# Shaping a minibinder against an Aha1-like domain

The starting design is a 63-residue minibinder with four helices, set against an Activator of Hsp90 ATPase homologue 1/2-like C-terminal domain-containing protein.

Target sequence: MKLDPETDLTFTRTLQAPRALLWECWTTPDHIKHFFVPKPHSIDDCEIDLRVGGRFNTVMSVDGHQMVNEGVYLEVEHEKRLIFTDTYSEGWKPAADPFMTAIIEFEDDGNGGTTYTATARHRSVDARKSHEDMGFLDGWGTVATQLEDYANSLG

Starting design: MLSEESEEALIILYAFQGEHFAARFLRKFKKNGVKLSKEFLELLSKKSPKFKKIIIEFEEEEQ

The two are predicted to dock like this:
């Protein structure tokens, strides 16, 4: 994936879990609930239709208050790359206030683990700067740590 | 009042879900009488001018 540093934030980390297992976690609604948001917050519901244009919807709770996030997949390359966005919801309905397109990439690290690359692509330089200033690395890194821990609990 | 743990998790969540969701939660918390610490509000204002503006606008709309 060619990056544009004006609009893109990215990080790469080696996770000590097989690529196939990380893919399963990212593509299975029941697994998403265990890592997708920082504890003690929760995912109450997740819908995945794993195809281009298929829905990726989550309902999350913070301190007993719920929010709905809706999106669609733009690319599903089995065990290699997953791209999803909140720019549209199912049926290609444009969102009023989209945040980003996420690009998740998995590559075998040659040692039984996975080189995990997560990229957030934003619609403007200002949106990218705001996300970076809010702590993109801390937020997406926390999710990656939770993913690694959860994946290894399945083994 | 939100716990310190919930306040920290909101920062991480905002970094993952974006400031739009953060603004929605802040408005919902205030509407439901959930108190936020002065320290947390100052932290949010430092991280993004949008949070500072939203907090002020929300208070003005309540009058």
């Amino acid at each position: 994936m060619k990056l544009d540093p004006e609009t893109d934030l990215t990080f790469t980390r080696t996770l000590q879990a097989p690529r196939a297992l990380l893919w399963e976690c990212w593509t299975t609604p029941d697994h998403i609930k265990h890592f997708f948001v920082p504890k003690p917050h929760s995912i109450d519901d997740c819908e995945i239709d794993l195809r281009v244009g298929g829905r990726f919807n989550t309902v999350m709770s913070v301190d007993g208050h719920q929010m709905v996030n809706e999106g669609v997949y733009l690319e599903v390359e089995h065990e290699k790359r997953l791209i999803f966005t909140d720019t549209y919801s199912e049926g290609w309905k444009p969102a009023a206030d989209p945040f980003m397109t996420a690009i998740i990439e998995f590559e075998d690290d040659g040692n039984g683990g996975t080189t995990y690359t997560a990229t957030a692509r934003h619609r403007s330089v200002d949106a990218r700067k705001s996300h970076e200033d809010m702590g993109f690395l801390d937020g997406w890194g926390t999710v990656a740590t939770q993913l690694e821990d959860y994946a290894n609990s399945l083994g | 009042m939100l716990s310190e743990e919930s306040e920290e998790a909101l920062i991480i969540l905002y970094a993952f879900q974006g400031e739009h969701f953060a603004a929605r939660f802040l408005r919902k918390f205030k509407k439901n009488g959930v108190k936020l610490s002065k320290e947390f509000l100052e932290l949010l204002s430092k991280k993004s001018p949008k949070f500072k503006k939203i907090i002020i606008e929300f208070e003005e709309e309540e009058q």

The binder's helix 1 lies between the target's loops around P38 and its helix bearing W140, with binder F16 against target F36, W140 and V143. After a turn at binder G18, helix 2 runs along the target's strand residues V62, H65 and M67. Helices 3 and 4 touch target M134.

All structures and binding changes here are computed predictions, not experimental observations. Each variant is made from the best design so far and compared with it, and substituted positions are always the binder's.

## Helices 1 and 2 beside the target's strands

What happens with L to V at position 10 and I to E at position 11? The variant underperforms in silico and has no reliable pose. In helix 1, L10 rests on target V62, while I11 only grazes target M134. Shortening one hydrophobic side chain or putting a charge on its neighbor could be responsible, but the effects cannot be separated.

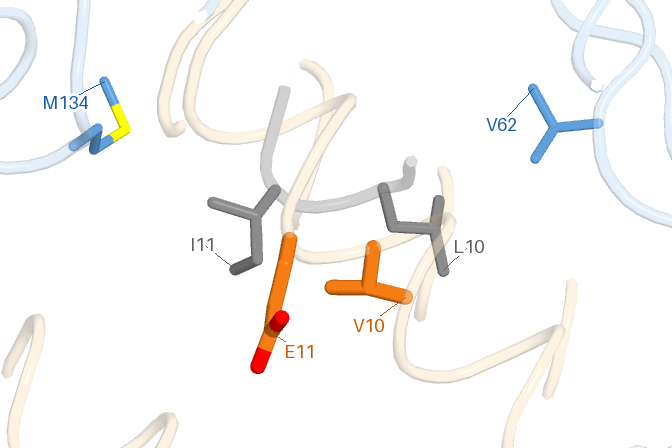
L to V at position 10 and I to E at position 11 near target V62 and M134, with old side chains gray, new ones orange and target residues blue. Only one of the repeated predictions is pictured each time, with dashes for its possible hydrogen bonds; the description keeps to bonds found in a majority of the models.

How does F to M at position 25 fare? Computed binding goes up sharply, and this becomes the best design so far. In helix 2, the phenylalanine lies against target V62, H65 and M67, and methionine keeps V62 and M67. Nearby, binder E19 picks up target F99, and binder H20 gains a hydrogen bond to the backbone of target P98. A flexible hydrophobic chain may let the helix settle more closely than a rigid ring does.

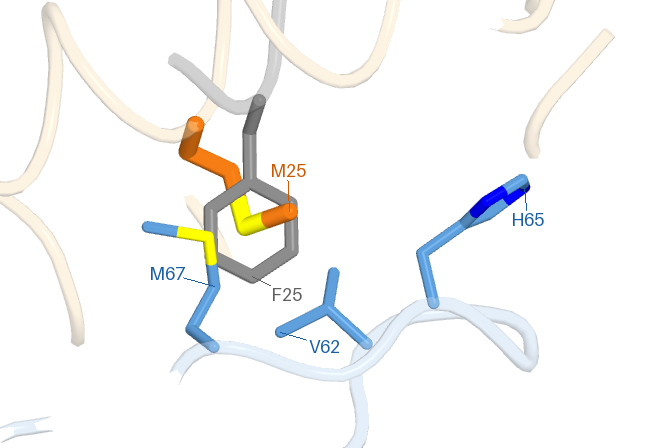
F to M at position 25, with target V62, H65 and M67.

What does Q to Y at position 17 do? It ranks worse, so Q17 stays. At the end of helix 1, glutamine leans on target M60. Tyrosine keeps that contact and reaches target F99, while binder E19 loses F99. The ring may be too bulky for this spot, and its added contact brings no net predicted gain.

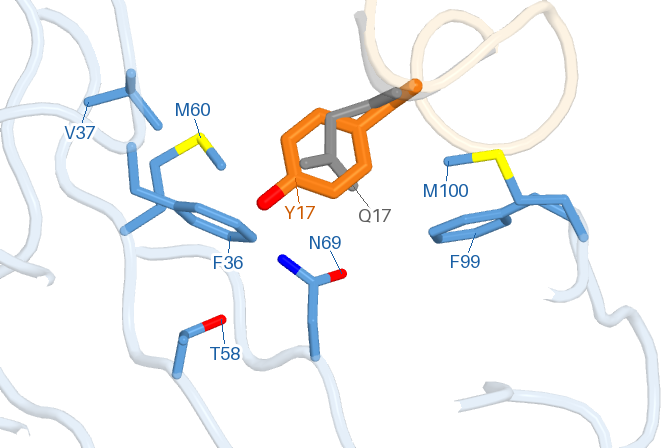
Q to Y at position 17, with target residues including M60, N69 and F99.

## The turn and its flanking helices

What follows from E to D at position 19? The variant is computed to be strongly unfavorable, with no dependable placement on the target. At the start of helix 2, E19 lies against target F99 and hydrogen-bonds to target S130. Aspartate has the same charge but is one carbon shorter, so reach probably matters here.

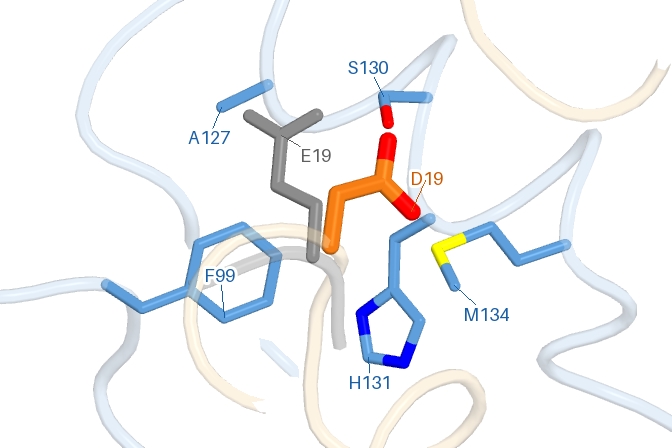
E to D at position 19, overlaid on the earlier pose with target F99, S130 and H131.

What about G to A at position 18? This ranks far worse, and the pose becomes uncertain. G18 forms the turn, only brushing target F99, H131 and M134. Glycine can adopt backbone angles that other residues resist, so even a methyl group may strain the turn or crowd the target.

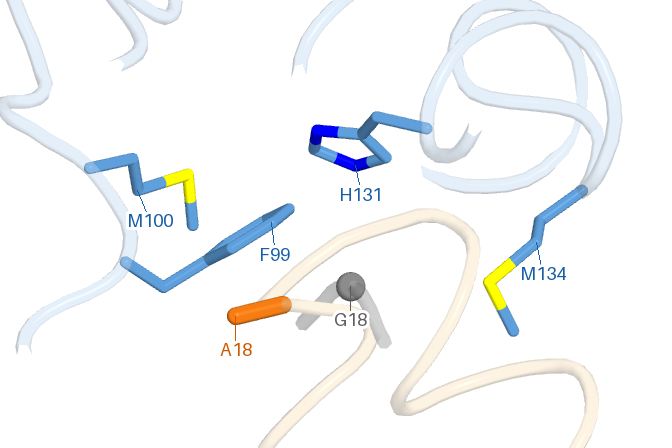
G to A at position 18, overlaid on the earlier pose with target F99, H131 and M134.

How does the complex respond to N to T at position 32? Computed binding drops steeply, and no trustworthy pose emerges. Late in helix 2, N32 touches target H65 and hydrogen-bonds to it. Threonine is also polar, but it branches close to the backbone, which may suit this stretch of helix poorly.

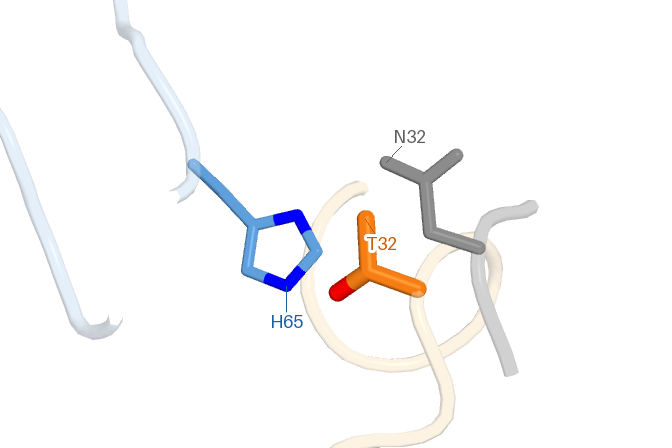
N to T at position 32, overlaid on the earlier pose with target H65.

What comes of pairing F to I at position 16 with Q to Y at position 17? The pair underperforms in silico. Like F16, isoleucine contacts target G139, W140 and V143, but it trades target F36 for P38. Tyrosine stays on target M60, and binder E19 again loses target F99. Since Y17 ranks worse by itself, the loss cannot be pinned on isoleucine.

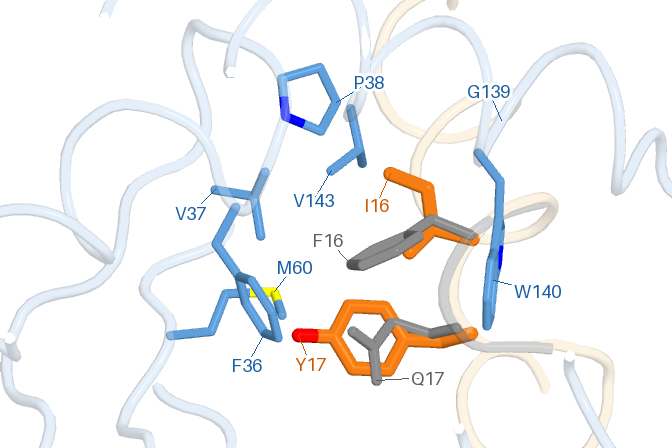
F to I at position 16 and Q to Y at position 17, with target F36, P38, M60 and W140.

What is the effect of A to L at position 9? The modelled interface deteriorates badly, leaving no reliable pose. A9 in helix 1 sits directly against P38 in a target loop. Alanine allows a close approach, and leucine probably needs more room than the loop offers.

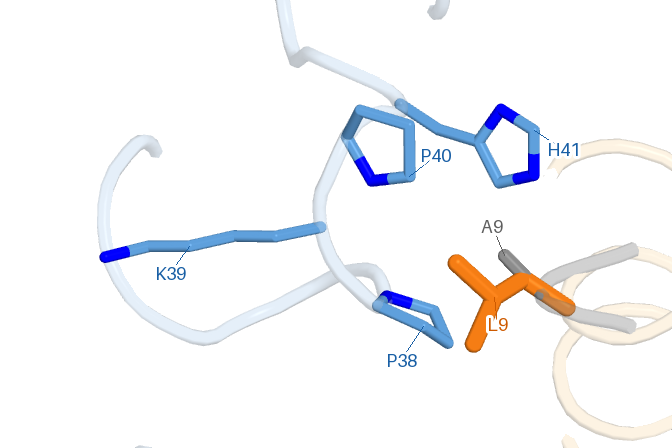
A to L at position 9, with target P38, K39, P40 and H41.

How do E to D at position 19 and K to R at position 47 fare together? They rank far worse, with the binder's placement unresolved. The substitutions replace E19, which meets target F99 and S130, and K47 in helix 3, which lies on target M134. D19 alone produces a similarly large drop, so this variant says little about arginine.

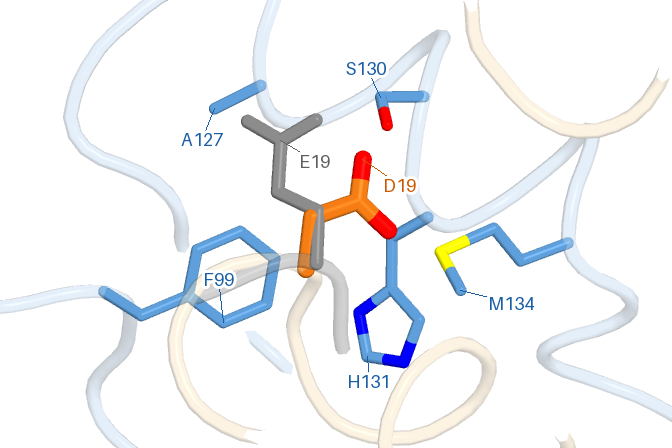
E to D at position 19, overlaid on the earlier pose with target F99, S130 and M134.

What changes with L to I at position 13? Computed binding goes down. In helix 1, leucine contacts target V37 and P38, whereas isoleucine meets target V62 and M67. Binder Q17 gains a hydrogen bond to target N69, but binder H20 and N32 lose theirs to the target's D97 backbone and H65, respectively. The side chains are the same size, so shape seems to influence how the binder sits.

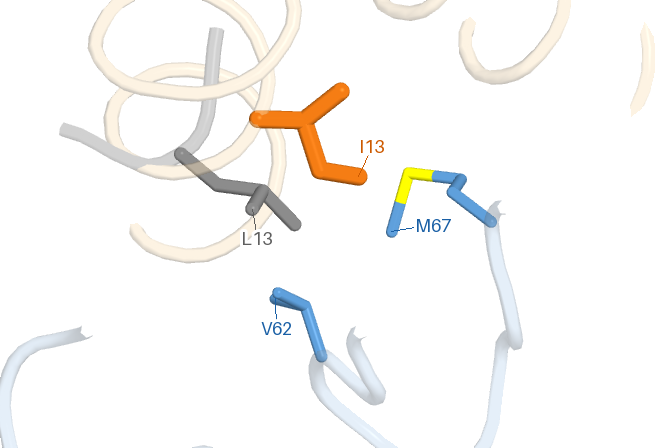
L to I at position 13, with the old binder overlaid on the new pose beside target V62 and M67.

Where does G to M at position 18 lead? The result is computed to be very unfavorable, with no credible pose. A long side chain replaces the glycine that skims target F99, H131 and M134. Alanine and methionine both fare poorly, which suggests that the turn needs glycine's flexibility or its lack of a side chain.

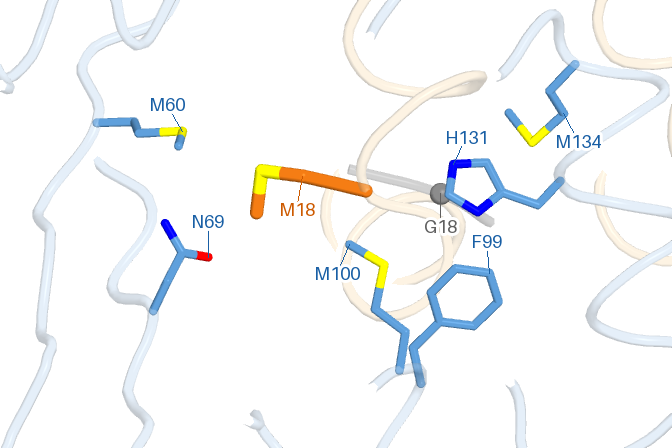
G to M at position 18, overlaid on the earlier pose with target F99, M100, H131 and M134.

## Around the target's helices and the D97 loop

What results from Y to M at position 14 together with K to R at position 47? The variant outperforms in silico, and both substitutions are carried forward. Y14 in helix 1 presses on target M134, which methionine only grazes. R47 keeps lysine's contact with M134 and adds a hydrogen bond to its backbone, a natural role for arginine's broad, donor-rich tip. That bond may help, but neither substitution is tested alone. Binder N32 loses its hydrogen bond to target H65, so that bond appears dispensable.

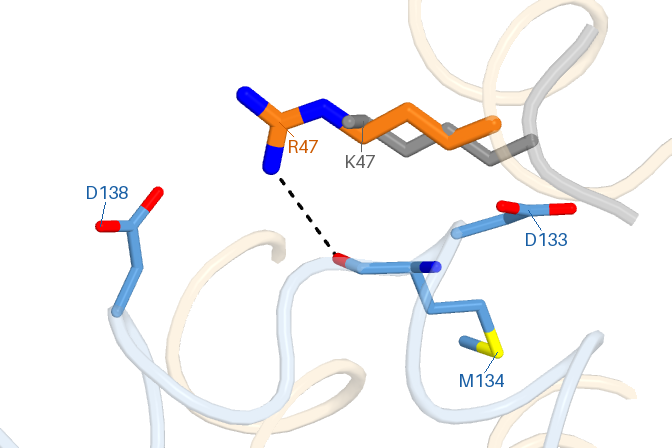
K to R at position 47, with target D133, M134 and D138.

How does H to F at position 20 compare? It ranks about the same, and H20 is retained. This helix 2 histidine rests on target D97 and F99 and hydrogen-bonds to the backbone of D97 and P98. Phenylalanine cannot form those bonds, but it lies against target D97, P98, F99 and R123. Broader packing may make up for the lost polar contacts.

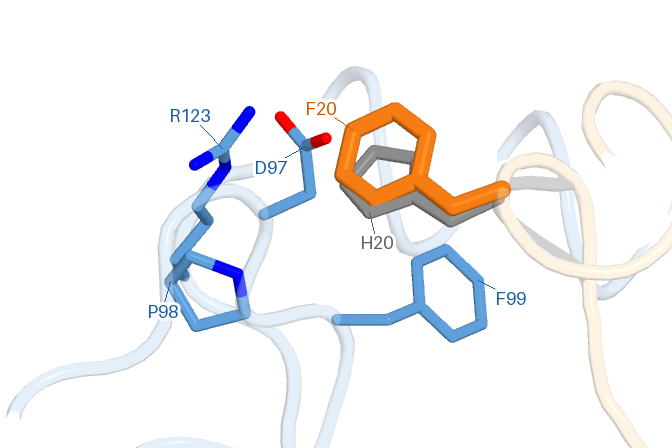
H to F at position 20, with target D97, P98, F99 and R123.

What happens with A to F at position 22? Computed binding falls a long way. Old and new side chains alike make only glancing contact with target M134, while binder L13 loses target M60 and binder L10 gains contact with target H41. These contacts do not explain so large a drop. The ring might disturb the packing of helix 2 within the binder.

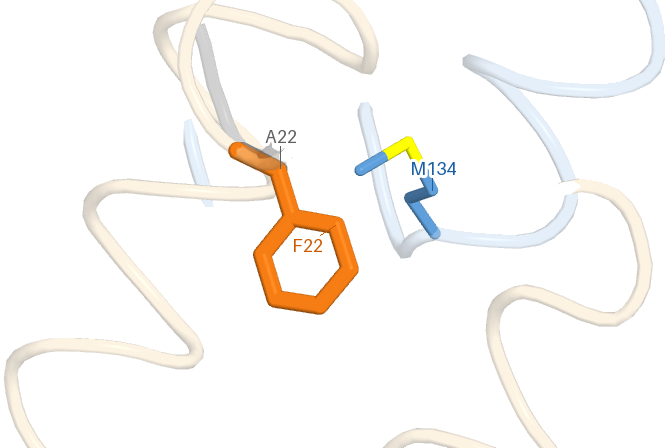
A to F at position 22, with target M134.

What does K to R at position 50 bring? Computed binding is essentially unchanged, so K50 remains. In helix 4, lysine hardly reaches target D126 and A127, whereas arginine lies against D126 and forms a salt bridge with it. At the edge of an interface, competition from water may leave such a charge pair worth little.

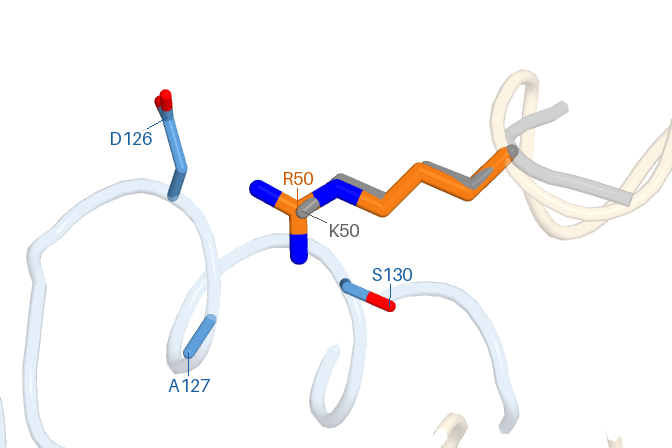
K to R at position 50, with target D126, A127 and S130.

## The N-terminus and the face toward target M60

How does L to M at position 2 turn out? The modelled interface improves, and M2 joins the best design so far. Both side chains rest on target D63 from the binder's opening loop. Elsewhere, binder L13 gains target V62, binder M14 settles on target M134, and binder F21 regains target N69, while binder E5 and L10 lose contacts with the target's P40 and H41. A small repositioning may account for the gain, since the local contact does not.

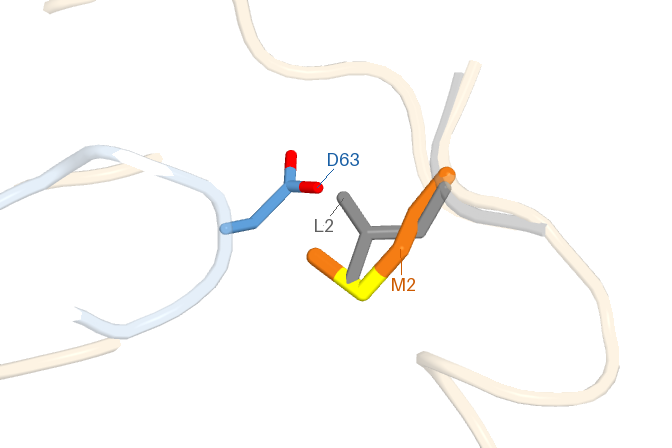
L to M at position 2, with target D63.

What do Q to Y at position 17 and F to T at position 21 do in combination? They rank worse. Tyrosine keeps glutamine's contact with target M60. F21 in helix 2 covers target M60, M67 and N69, which the small, polar threonine scarcely reaches. Losing that cover could be costly, but Y17 is already computed to be unfavorable alone, so threonine's share is unknown.

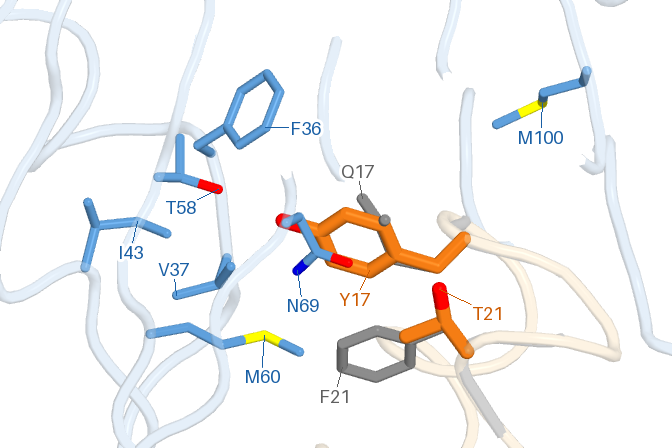
Q to Y at position 17 and F to T at position 21, with target residues including M60 and N69.

What follows from L to W at position 13? The variant underperforms heavily in silico. Tryptophan keeps leucine's contacts with target V37, P38, M60 and V62 and adds H41. However, binder A9, M14 and Q17 lose target P38, M134 and M60, respectively. The large ring may prop helix 1 away from the surface. Taken with isoleucine, this suggests that both size and shape matter here.

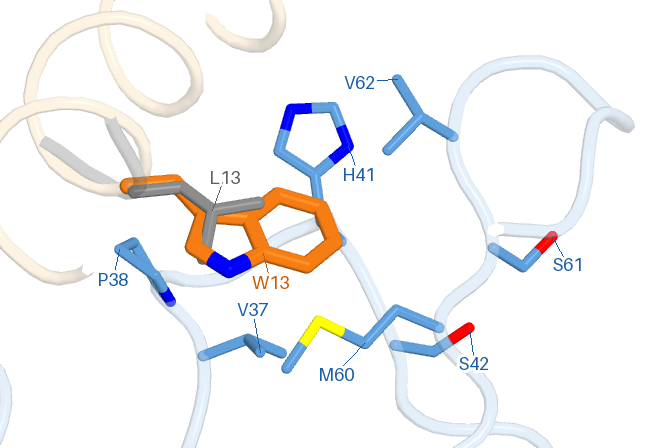
L to W at position 13, with target V37, P38, H41, M60 and V62.

What is the outcome of L to N at position 10? It is computed to be unfavorable. By now, L10 only brushes target H41 and V62. Asparagine hydrogen-bonds to target H41 and D63, but binder L13 loses target V37 and binder M14 loses target M134. The new bonds may not repay the lost packing and the cost of stripping water from polar groups.

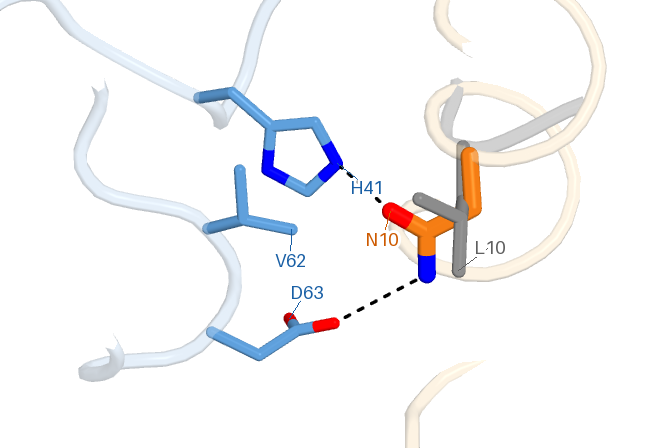
L to N at position 10, with target H41, V62 and D63.

## The complex as a whole

The overall best design carries L to M at position 2, Y to M at position 14, F to M at position 25 and K to R at position 47. It ranks far better than the starting design, and its interface is predicted with confidence.

Final design: MMSEESEEALIILMAFQGEHFAARMLRKFKKNGVKLSKEFLELLSKRSPKFKKIIIEFEEEEQ

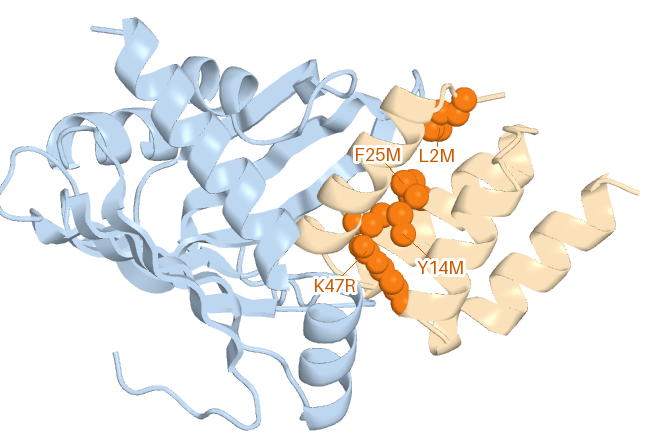
The whole final complex, with the target pale blue, the binder pale orange and side chains that differ from the start as orange spheres.

## What this target wants from a binder

Along helix 1, the predictions favor a close, mostly hydrophobic fit: a small A9 against target P38, L13 between the target's V37 loop and M60 strand, and Q17 rather than tyrosine on target M60. Binder F16 anchors the modelled contact with target W140, though it is never varied alone. At the turn, they favor glycine at position 18 and the reach of glutamate at position 19 toward target S130 and F99.

Along helix 2, they favor flexible methionine at position 25 on target V62 and M67, with F21 also covering M67 and N32 beside target H65. Methionine is preferred at position 2, and M14 and R47 are favored as a pair around target M134. Position 20 accepts histidine or phenylalanine, and position 50 lysine or arginine.

The predictions argue against added bulk at positions 9, 13, 17, 18 and 22, against branching near the backbone at positions 13 and 32, and against asparagine at position 10. An extra hydrogen bond or salt bridge does not by itself raise computed binding, so each substitution is best judged by what happens to the whole interface.